Engineer: The target is the proline rich signal peptide protein from Hydrogenovibrio.

Target sequence: MTEQPSTKGMIHIDQLSDYHENQQLKVDAQVNIVLSQRMQDALQHEIPLTFETELQLNERFNFLGLNLTRDRVHILYKTKLYYFTYNGLYFITNLRNGQTQSFESLKEALNTLGTIDNFMLTDLAELHPNTRYTLKLRLKFDPWNLPSPLLIETLISQDWHLSSGWHDVTIQSPSSWY

Starting binder: MRRRISRRRLRRKMRAAAGRRFEWLNPDFADSEAGLIRFYERLGFTEDEAEFLIERDGFDPDRWRRYFAFLKDARLRQ

The predicted pose of the binder on its target:
Amino acid sequence: MTEQPSTKGMIHIDQLSDYHENQQLKVDAQVNIVLSQRMQDALQHEIPLTFETELQLNERFNFLGLNLTRDRVHILYKTKLYYFTYNGLYFITNLRNGQTQSFESLKEALNTLGTIDNFMLTDLAELHPNTRYTLKLRLKFDPWNLPSPLLIETLISQDWHLSSGWHDVTIQSPSSWY
Amino acid sequence: MRRRISRRRLRRKMRAAAGRRFEWLNPDFADSEAGLIRFYERLGFTEDEAEFLIERDGFDPDRWRRYFAFLKDARLRQ
């Protein structure tokens, strides 16, 4: 009996946490990213894969007994993962700041892609005291940045449908941020 | 003479093309832009839509041959 290789990928948010430091609200997260075999094969053909990281901070407020919600912070950025056959290295380019890192293995690259460390979300001065906030994170594969002939395949194939979905944590602001 | 493409219509055509098999795919389609236009026309796109897609991705025969090899490889992995 021959073991089948895993063909399904997954993205799962293992940890999302907030803290405040130096008058800033900051975020840490760990996202577990496993590519499907099809996506790994795409990298081996030197086809870059684009991922999208989306962070939101929603504010709840009460007006005359009604609970209402509004967006306070919305951050979205893209990260490109690619491979060069000639040197056998994986690269990550953060399209928000243009910086590139290289890795000897896909696992190291994916671990780095899935790590959010000490991310400054907003200044505390932008937030209200005694207010409920919801911090939301989603990391997903973005097929719309693929070359057009490959994009067609992704519209129906589950091998390309990788998303963590939204992961939420509640933040209750104190009576004073200072 | 601007290429005016409905993004909504283009997305619908791409979804319709997604279920098609690529066994007819010939690497010679990547030899020229005219070949790439024929590739897209076989998938149901107009010449203007094909030109829009090629312009977005750029024309480089080596890259397009790599794309086509990857597309065919998916059909033979079963």

Analyst: All structures here are computed rather than measured, and each effect rests on how a structure prediction model rates the interface.

Engineer: The first design is Y67N/F70L. In the binder's fifth helix, Y67 lies against target I47, P147, P149 and L150, while F70 sits among target R38, D41, A42, H45, I47, L150 and W160.

Analyst: It is predicted to impair binding severely, and no reliable bound arrangement emerges. Two aromatic rings leave a largely hydrophobic patch together, so either loss could be responsible.

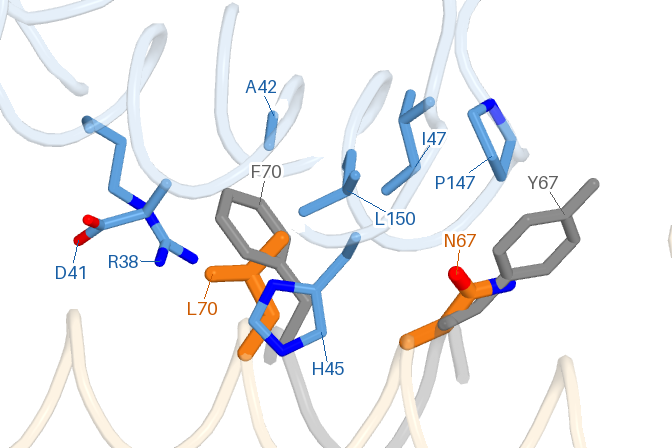
Y67N/F70L near target I47, P147 and L150, with old side chains gray, new ones orange and target residues blue. Only one of the repeated predictions is pictured each time, with dashes for its possible hydrogen bonds; some don't hold up in repeat predictions, and the text doesn't count them.

Engineer: What about L53T/A74Y? L53, in the fourth helix, rests on target S148, and A74, in the fifth, grazes target R38.

Analyst: It underperforms badly in silico, with the binder's placement uncertain. Threonine may cover S148 poorly, or tyrosine may be too bulky beside R38.

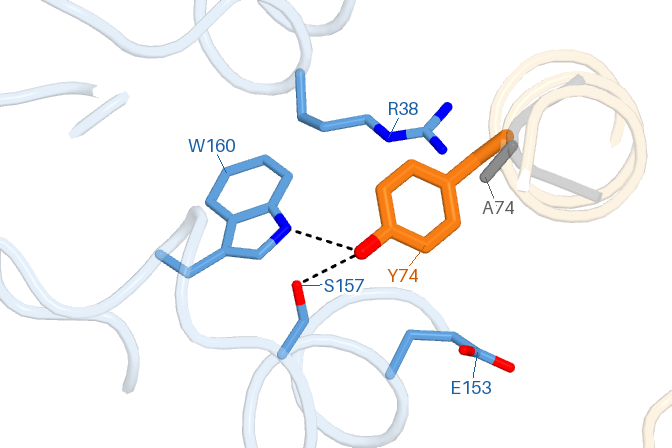
A74Y near target R38, E153 and W160.

Engineer: Next is F39I/A74L, which changes position 74 along with a third-helix ring touching target P149.

Analyst: The pair is computed to be unfavorable. L74 reaches target R38, but I39 leaves P149, and binder F70 loses its hold on R38. The new contact may not make up for those losses.

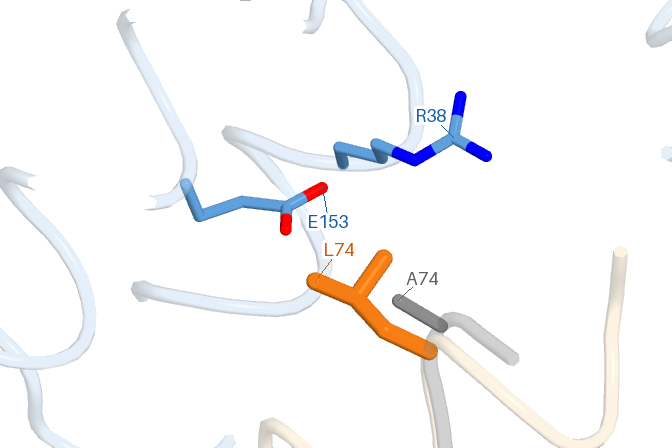
A74L near target R38 and E153.

Engineer: And F45S/D57Y/R66L/Y67V? Binder F45, in a loop, brushes target I152. D57, in the fourth helix, hydrogen-bonds to target S148, R66 forms a salt bridge with target E46, and Y67 covers the prolines.

Analyst: This is predicted to weaken binding sharply, leaving no dependable model of the complex. It removes polar pairings and aromatic packing at once, so the cause can't be narrowed down.

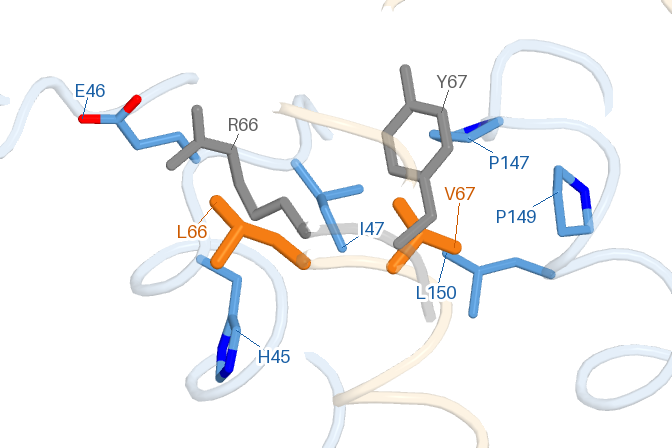
R66L and Y67V near target E46, I47, P147 and P149.

Engineer: How does A18M/F70R fare? A18, in the first helix, touches target I152 and I156, and F70 fills the pocket around target I47 and L150.

Analyst: It is predicted to be strongly deleterious, and the binder finds no convincing position. Burying arginine's charge in that pocket is probably costly, though methionine could also crowd the isoleucines.

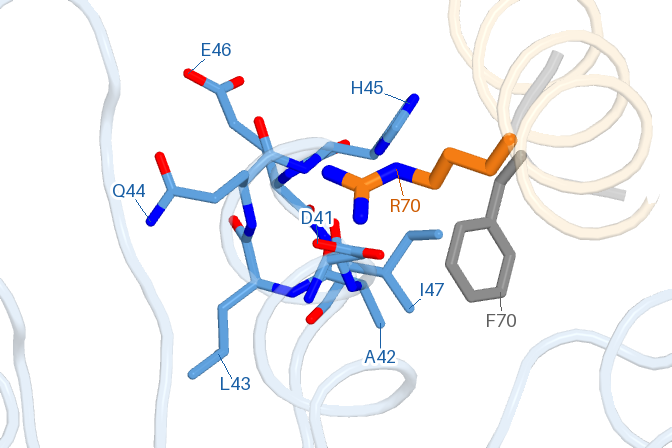
F70R near target D41, A42, H45 and I47, with the variant overlaid on the parent's pose.

Engineer: Then A18K/F70D/L71F/R77K. Besides changing A18 and F70, it replaces L71, which contacts target P149 and L150, and R77, which has no stable partner.

Analyst: It is computed to be highly unfavorable, with no trustworthy docking. Charges replace two nonpolar contacts, and aspartate would sit near target D41, so burial and repulsion are both plausible costs.

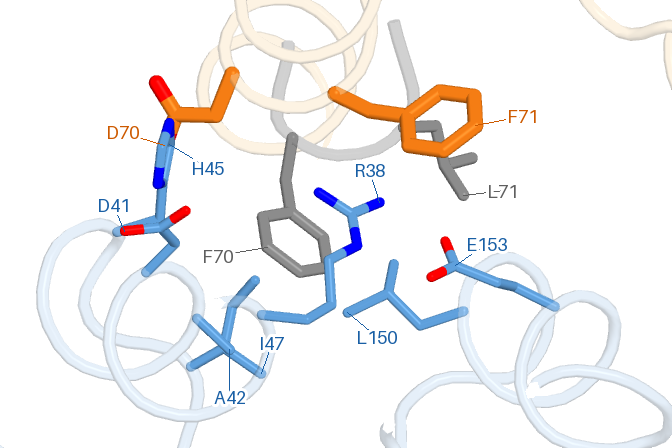
F70D and L71F near target R38, D41 and L150, overlaid on the parent's pose.

Engineer: A18S/L71Y revisits the alanine on target I152 and I156 and the leucine on target P149 and L150. What happens?

Analyst: It underperforms the parent in silico. S18 still meets both isoleucines, while Y71 keeps L150 but loses P149. The ring may fit less well, or serine may be too polar for its neighbors.

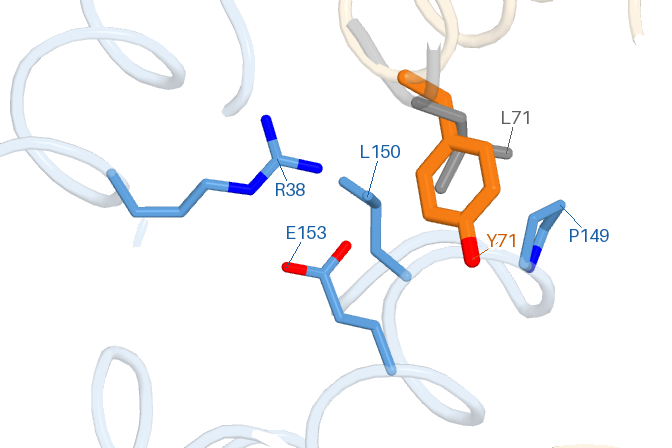
L71Y near target P149, L150 and E153.

Engineer: Consider G19I/L43F/R66Q/F70N. Binder G19 and L43 only skim target I156 and I152 respectively, R66 pairs with target E46, and F70 occupies its pocket.

Analyst: It is predicted to impair binding greatly. The binder shifts, I19 and F43 make no lasting contact, and Q66 and N70 merely graze target H45. Losing the ring and salt bridge together may loosen the fifth helix.

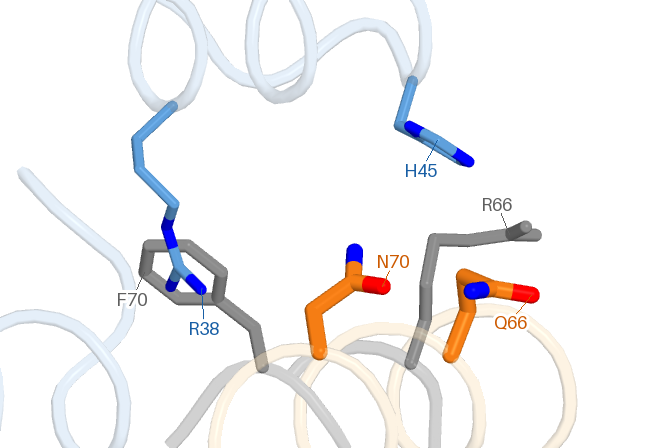
R66Q and F70N near target R38 and H45, with the parent overlaid on the variant's pose.

Engineer: What of F45Y/A74P? The old residues touch lightly, F45 on target I152 and A74 on target R38.

Analyst: It is predicted to weaken binding. Neither replacement holds a contact. So little is lost directly that proline distorting the fifth helix is a reasonable guess, though Y45 may contribute.

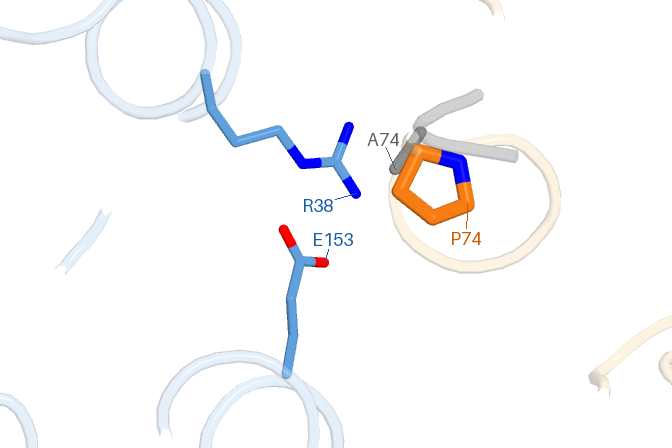
A74P near target R38 and E153.

Engineer: Next comes M14Y/Y40I/R66N/R77K. M14, in the first helix, lies on target L151 and I152, and Y40, in the third, skims target S148 and P149. R66 pairs with target E46, and R77 has no firm contact.

Analyst: It falls far behind the parent in silico. Y14 spreads onto target W144 and L155 and hydrogen-bonds to the S148 backbone. I40 loses touch, and N66 trades the salt bridge for a bond to target H45's backbone. These contacts don't readily explain so large a drop.

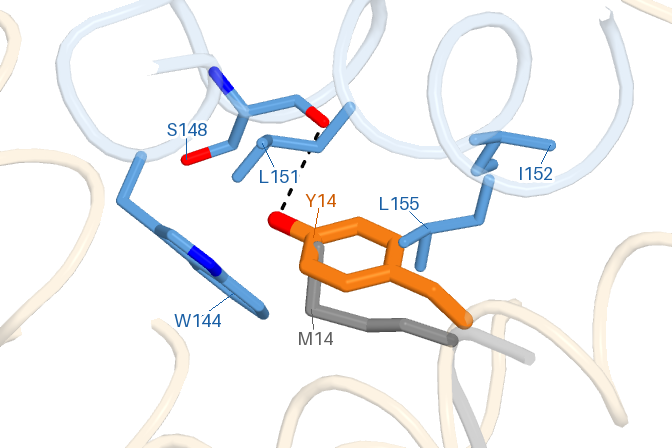
M14Y near target W144, S148, L151, I152 and L155.

Engineer: And R21L/Y67W/K72G/A74L? Binder R21, in the first helix, and K72, in the fifth, have no stable target contacts. Y67 lies on the proline patch, and A74 grazes target R38.

Analyst: It is predicted to improve binding and becomes the parent. L21, L74 and binder F22 all reach target E153, and L74 also meets R38. W67 keeps target I47, P147 and L150, while G72 touches nothing. The leucines may extend the packed surface, but A74L also appeared in a losing design, and no edit is isolated.

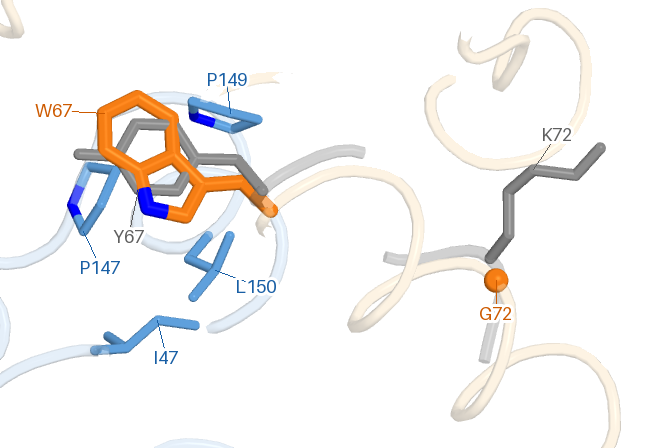
Y67W and K72G, with target I47, P147, P149 and L150.

Engineer: From that parent comes F22Y/W67Y. F22 rests on target E153, and W67 on target I47, P147 and L150.

Analyst: This is computed to be favorable, and both edits carry forward. Y22 adds a hydrogen bond to E153, and the restored Y67 covers the same residues as tryptophan. Binder R56 now bonds to target S148, and R66 regains its salt bridge. A hydroxyl suits the carboxylate, though the reversion may share the credit.

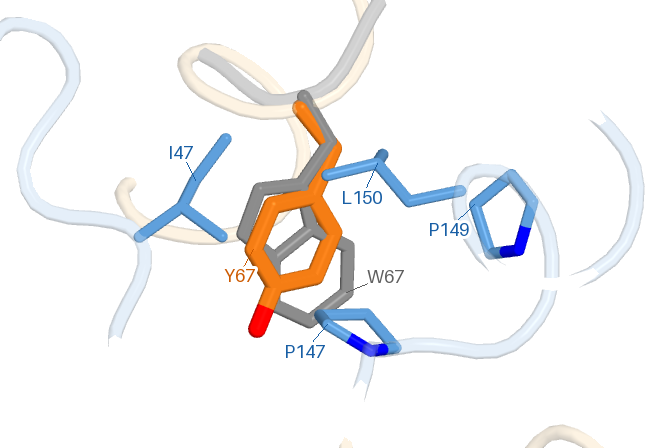
W67Y near target I47, P147, P149 and L150.

Engineer: What about M14F/Y40D/D57Y/F70T? M14 contacts target S148, L151 and I152, Y40 skims S148 and P149, D57 bonds to S148, and F70 fills its pocket.

Analyst: It is predicted to be very deleterious, with the docking unresolved. Threonine probably underfills the pocket, and tyrosine is unlikely to reproduce aspartate's short hydrogen bonds.

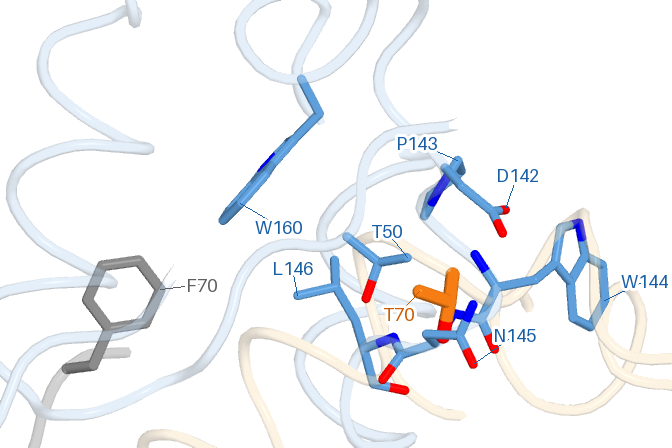
F70T overlaid on the parent's pose, with target W144, L146 and W160.

Engineer: Then L21E/R56I/D57A/F70Y. L21 lies on target I152, E153 and I156. R56 bonds to target S148 and the backbone of W144 and L146, D57 also binds S148, and F70 sits beside target L150.

Analyst: It is computed to be markedly unfavorable, yielding no credible complex. The fourth helix loses its hydrogen-bonding side chains, and E21 may repel E153. With those changes alongside, the mild F70Y can't be judged alone.

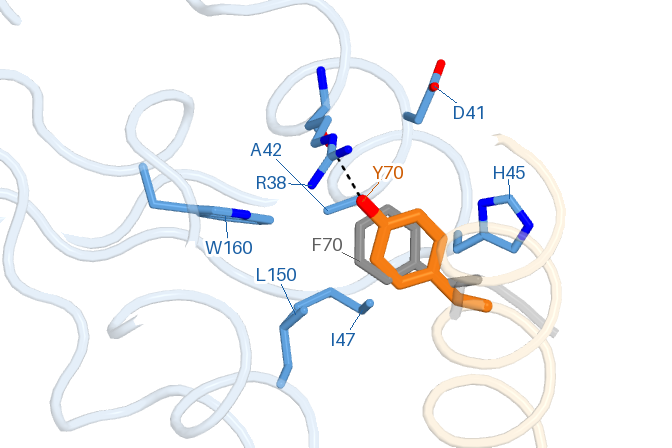
F70Y among target A42, H45, I47, L150 and W160.

Engineer: How about A17K/Y22L/Y67R/D73R? Binder A17 brushes target I152, Y22 bonds to target E153, Y67 covers target I47, P147 and L150, and D73 bonds to target H45.

Analyst: It is predicted to weaken binding drastically, and where the binder sits is unclear. Arginine at 67 likely suits the nonpolar patch poorly, and the hydrogen-bonding groups at 22 and 73 change too.

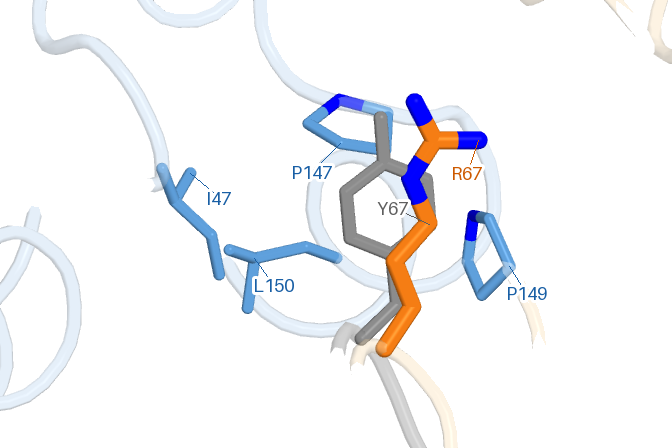
Y67R near target I47, P147, P149 and L150.

Engineer: Next is W24V/L36V, in the first and third helices. Neither old residue has a steady contact with the target.

Analyst: It outperforms the parent in silico and replaces it. The valines also stay off the target. Binder F39 returns to target P149, while R66 loses a bond to target H45's backbone. Smaller side chains may let the helices settle differently, but the contacts give no clear explanation.

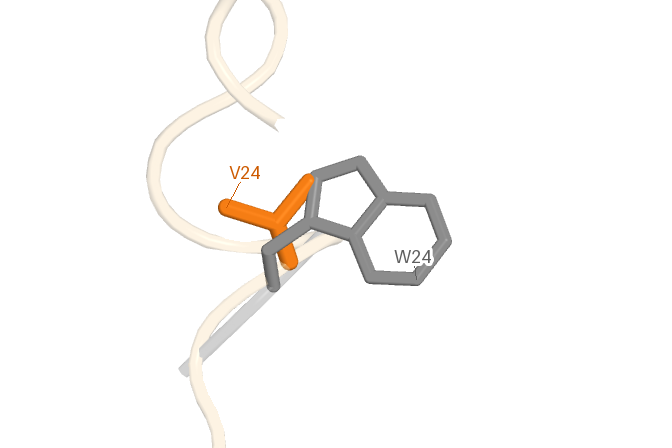
W24V, with no target residue close enough to draw.

Engineer: And R7K/R66Y/A69S/F70V? Binder R7 leans on target W144, R66 pairs with target E46, A69 grazes target H45, and F70 is in its pocket.

Analyst: It is predicted to impair binding heavily. K7 and S69 lose contact, Y66 lies on target H45 and I47 with no salt bridge, and V70 reaches only target R38. Valine seems too small for the pocket, though the other losses may add to the damage.

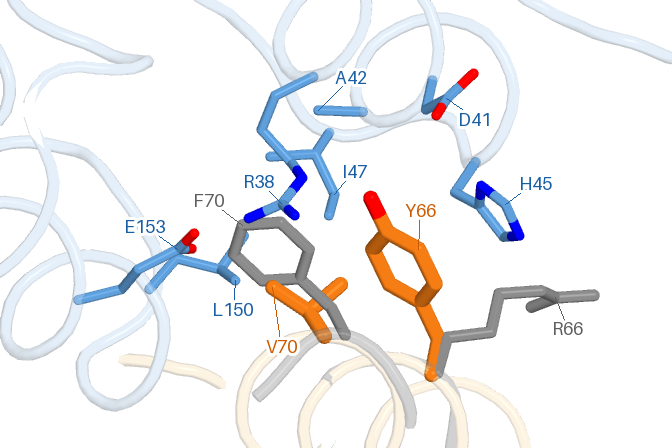
R66Y and F70V near target R38, H45 and I47, with the parent overlaid on the variant's pose.

Engineer: What does Y22I/R66Q do? Y22 bonds to target E153 and touches I156, and R66 pairs with target E46.

Analyst: It is predicted to be deleterious. I22 leaves the target, and Q66 only skims H45 and E46. Both acidic residues lose a polar partner, which probably accounts for the decline.

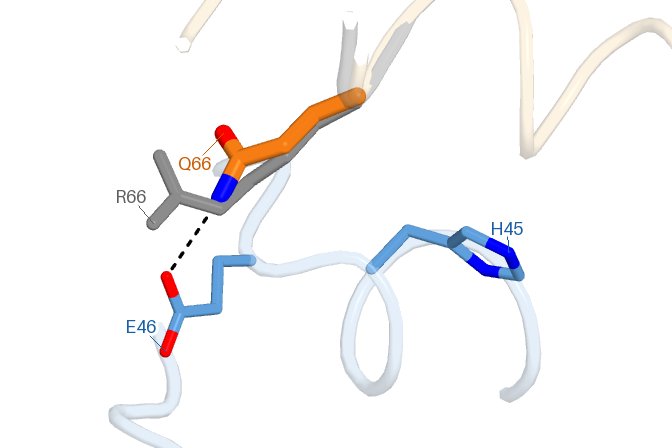
R66Q near target H45 and E46.

Engineer: Which design is best overall?

Analyst: The one from W24V/L36V. It carries R21L/F22Y/W24V/L36V/K72G/A74L relative to the start, has a confidently modelled interface, and is predicted to bind far better.

Final binder: MRRRISRRRLRRKMRAAAGRLYEVLNPDFADSEAGVIRFYERLGFTEDEAEFLIERDGFDPDRWRRYFAFLGDLRLRQ

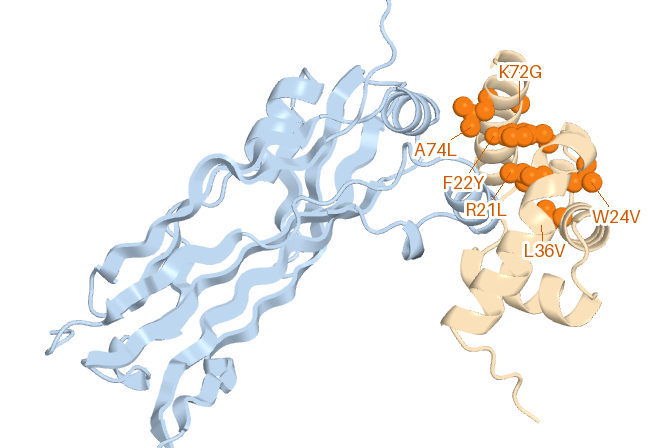
The final complex, with the target pale blue, the binder pale orange and side chains that differ from the start as orange spheres.

Engineer: What does this target want from a binder?

Analyst: The predictions favor aromatic rings on the fifth helix: phenylalanine at 70 among target A42, H45, I47, L150 and W160, and tyrosine at 67 on I47, P147 and L150, where tryptophan also appears tolerated. They favor nonpolar first-helix residues, M14, A18 and L21, along target L151, I152 and I156, with leucines at binder 71 and 74 beside target E153.

Around that core, they favor matched polar partners: binder R56 and D57 for target S148, Y22 for target E153, and R66 for target E46. Smaller side chains at 24 and 36, off the interface, also do well together.

They argue against replacing F70, putting small or charged residues at 67, removing those polar partners, or placing proline in the fifth helix. Every design changes several positions, so each single preference remains an inference.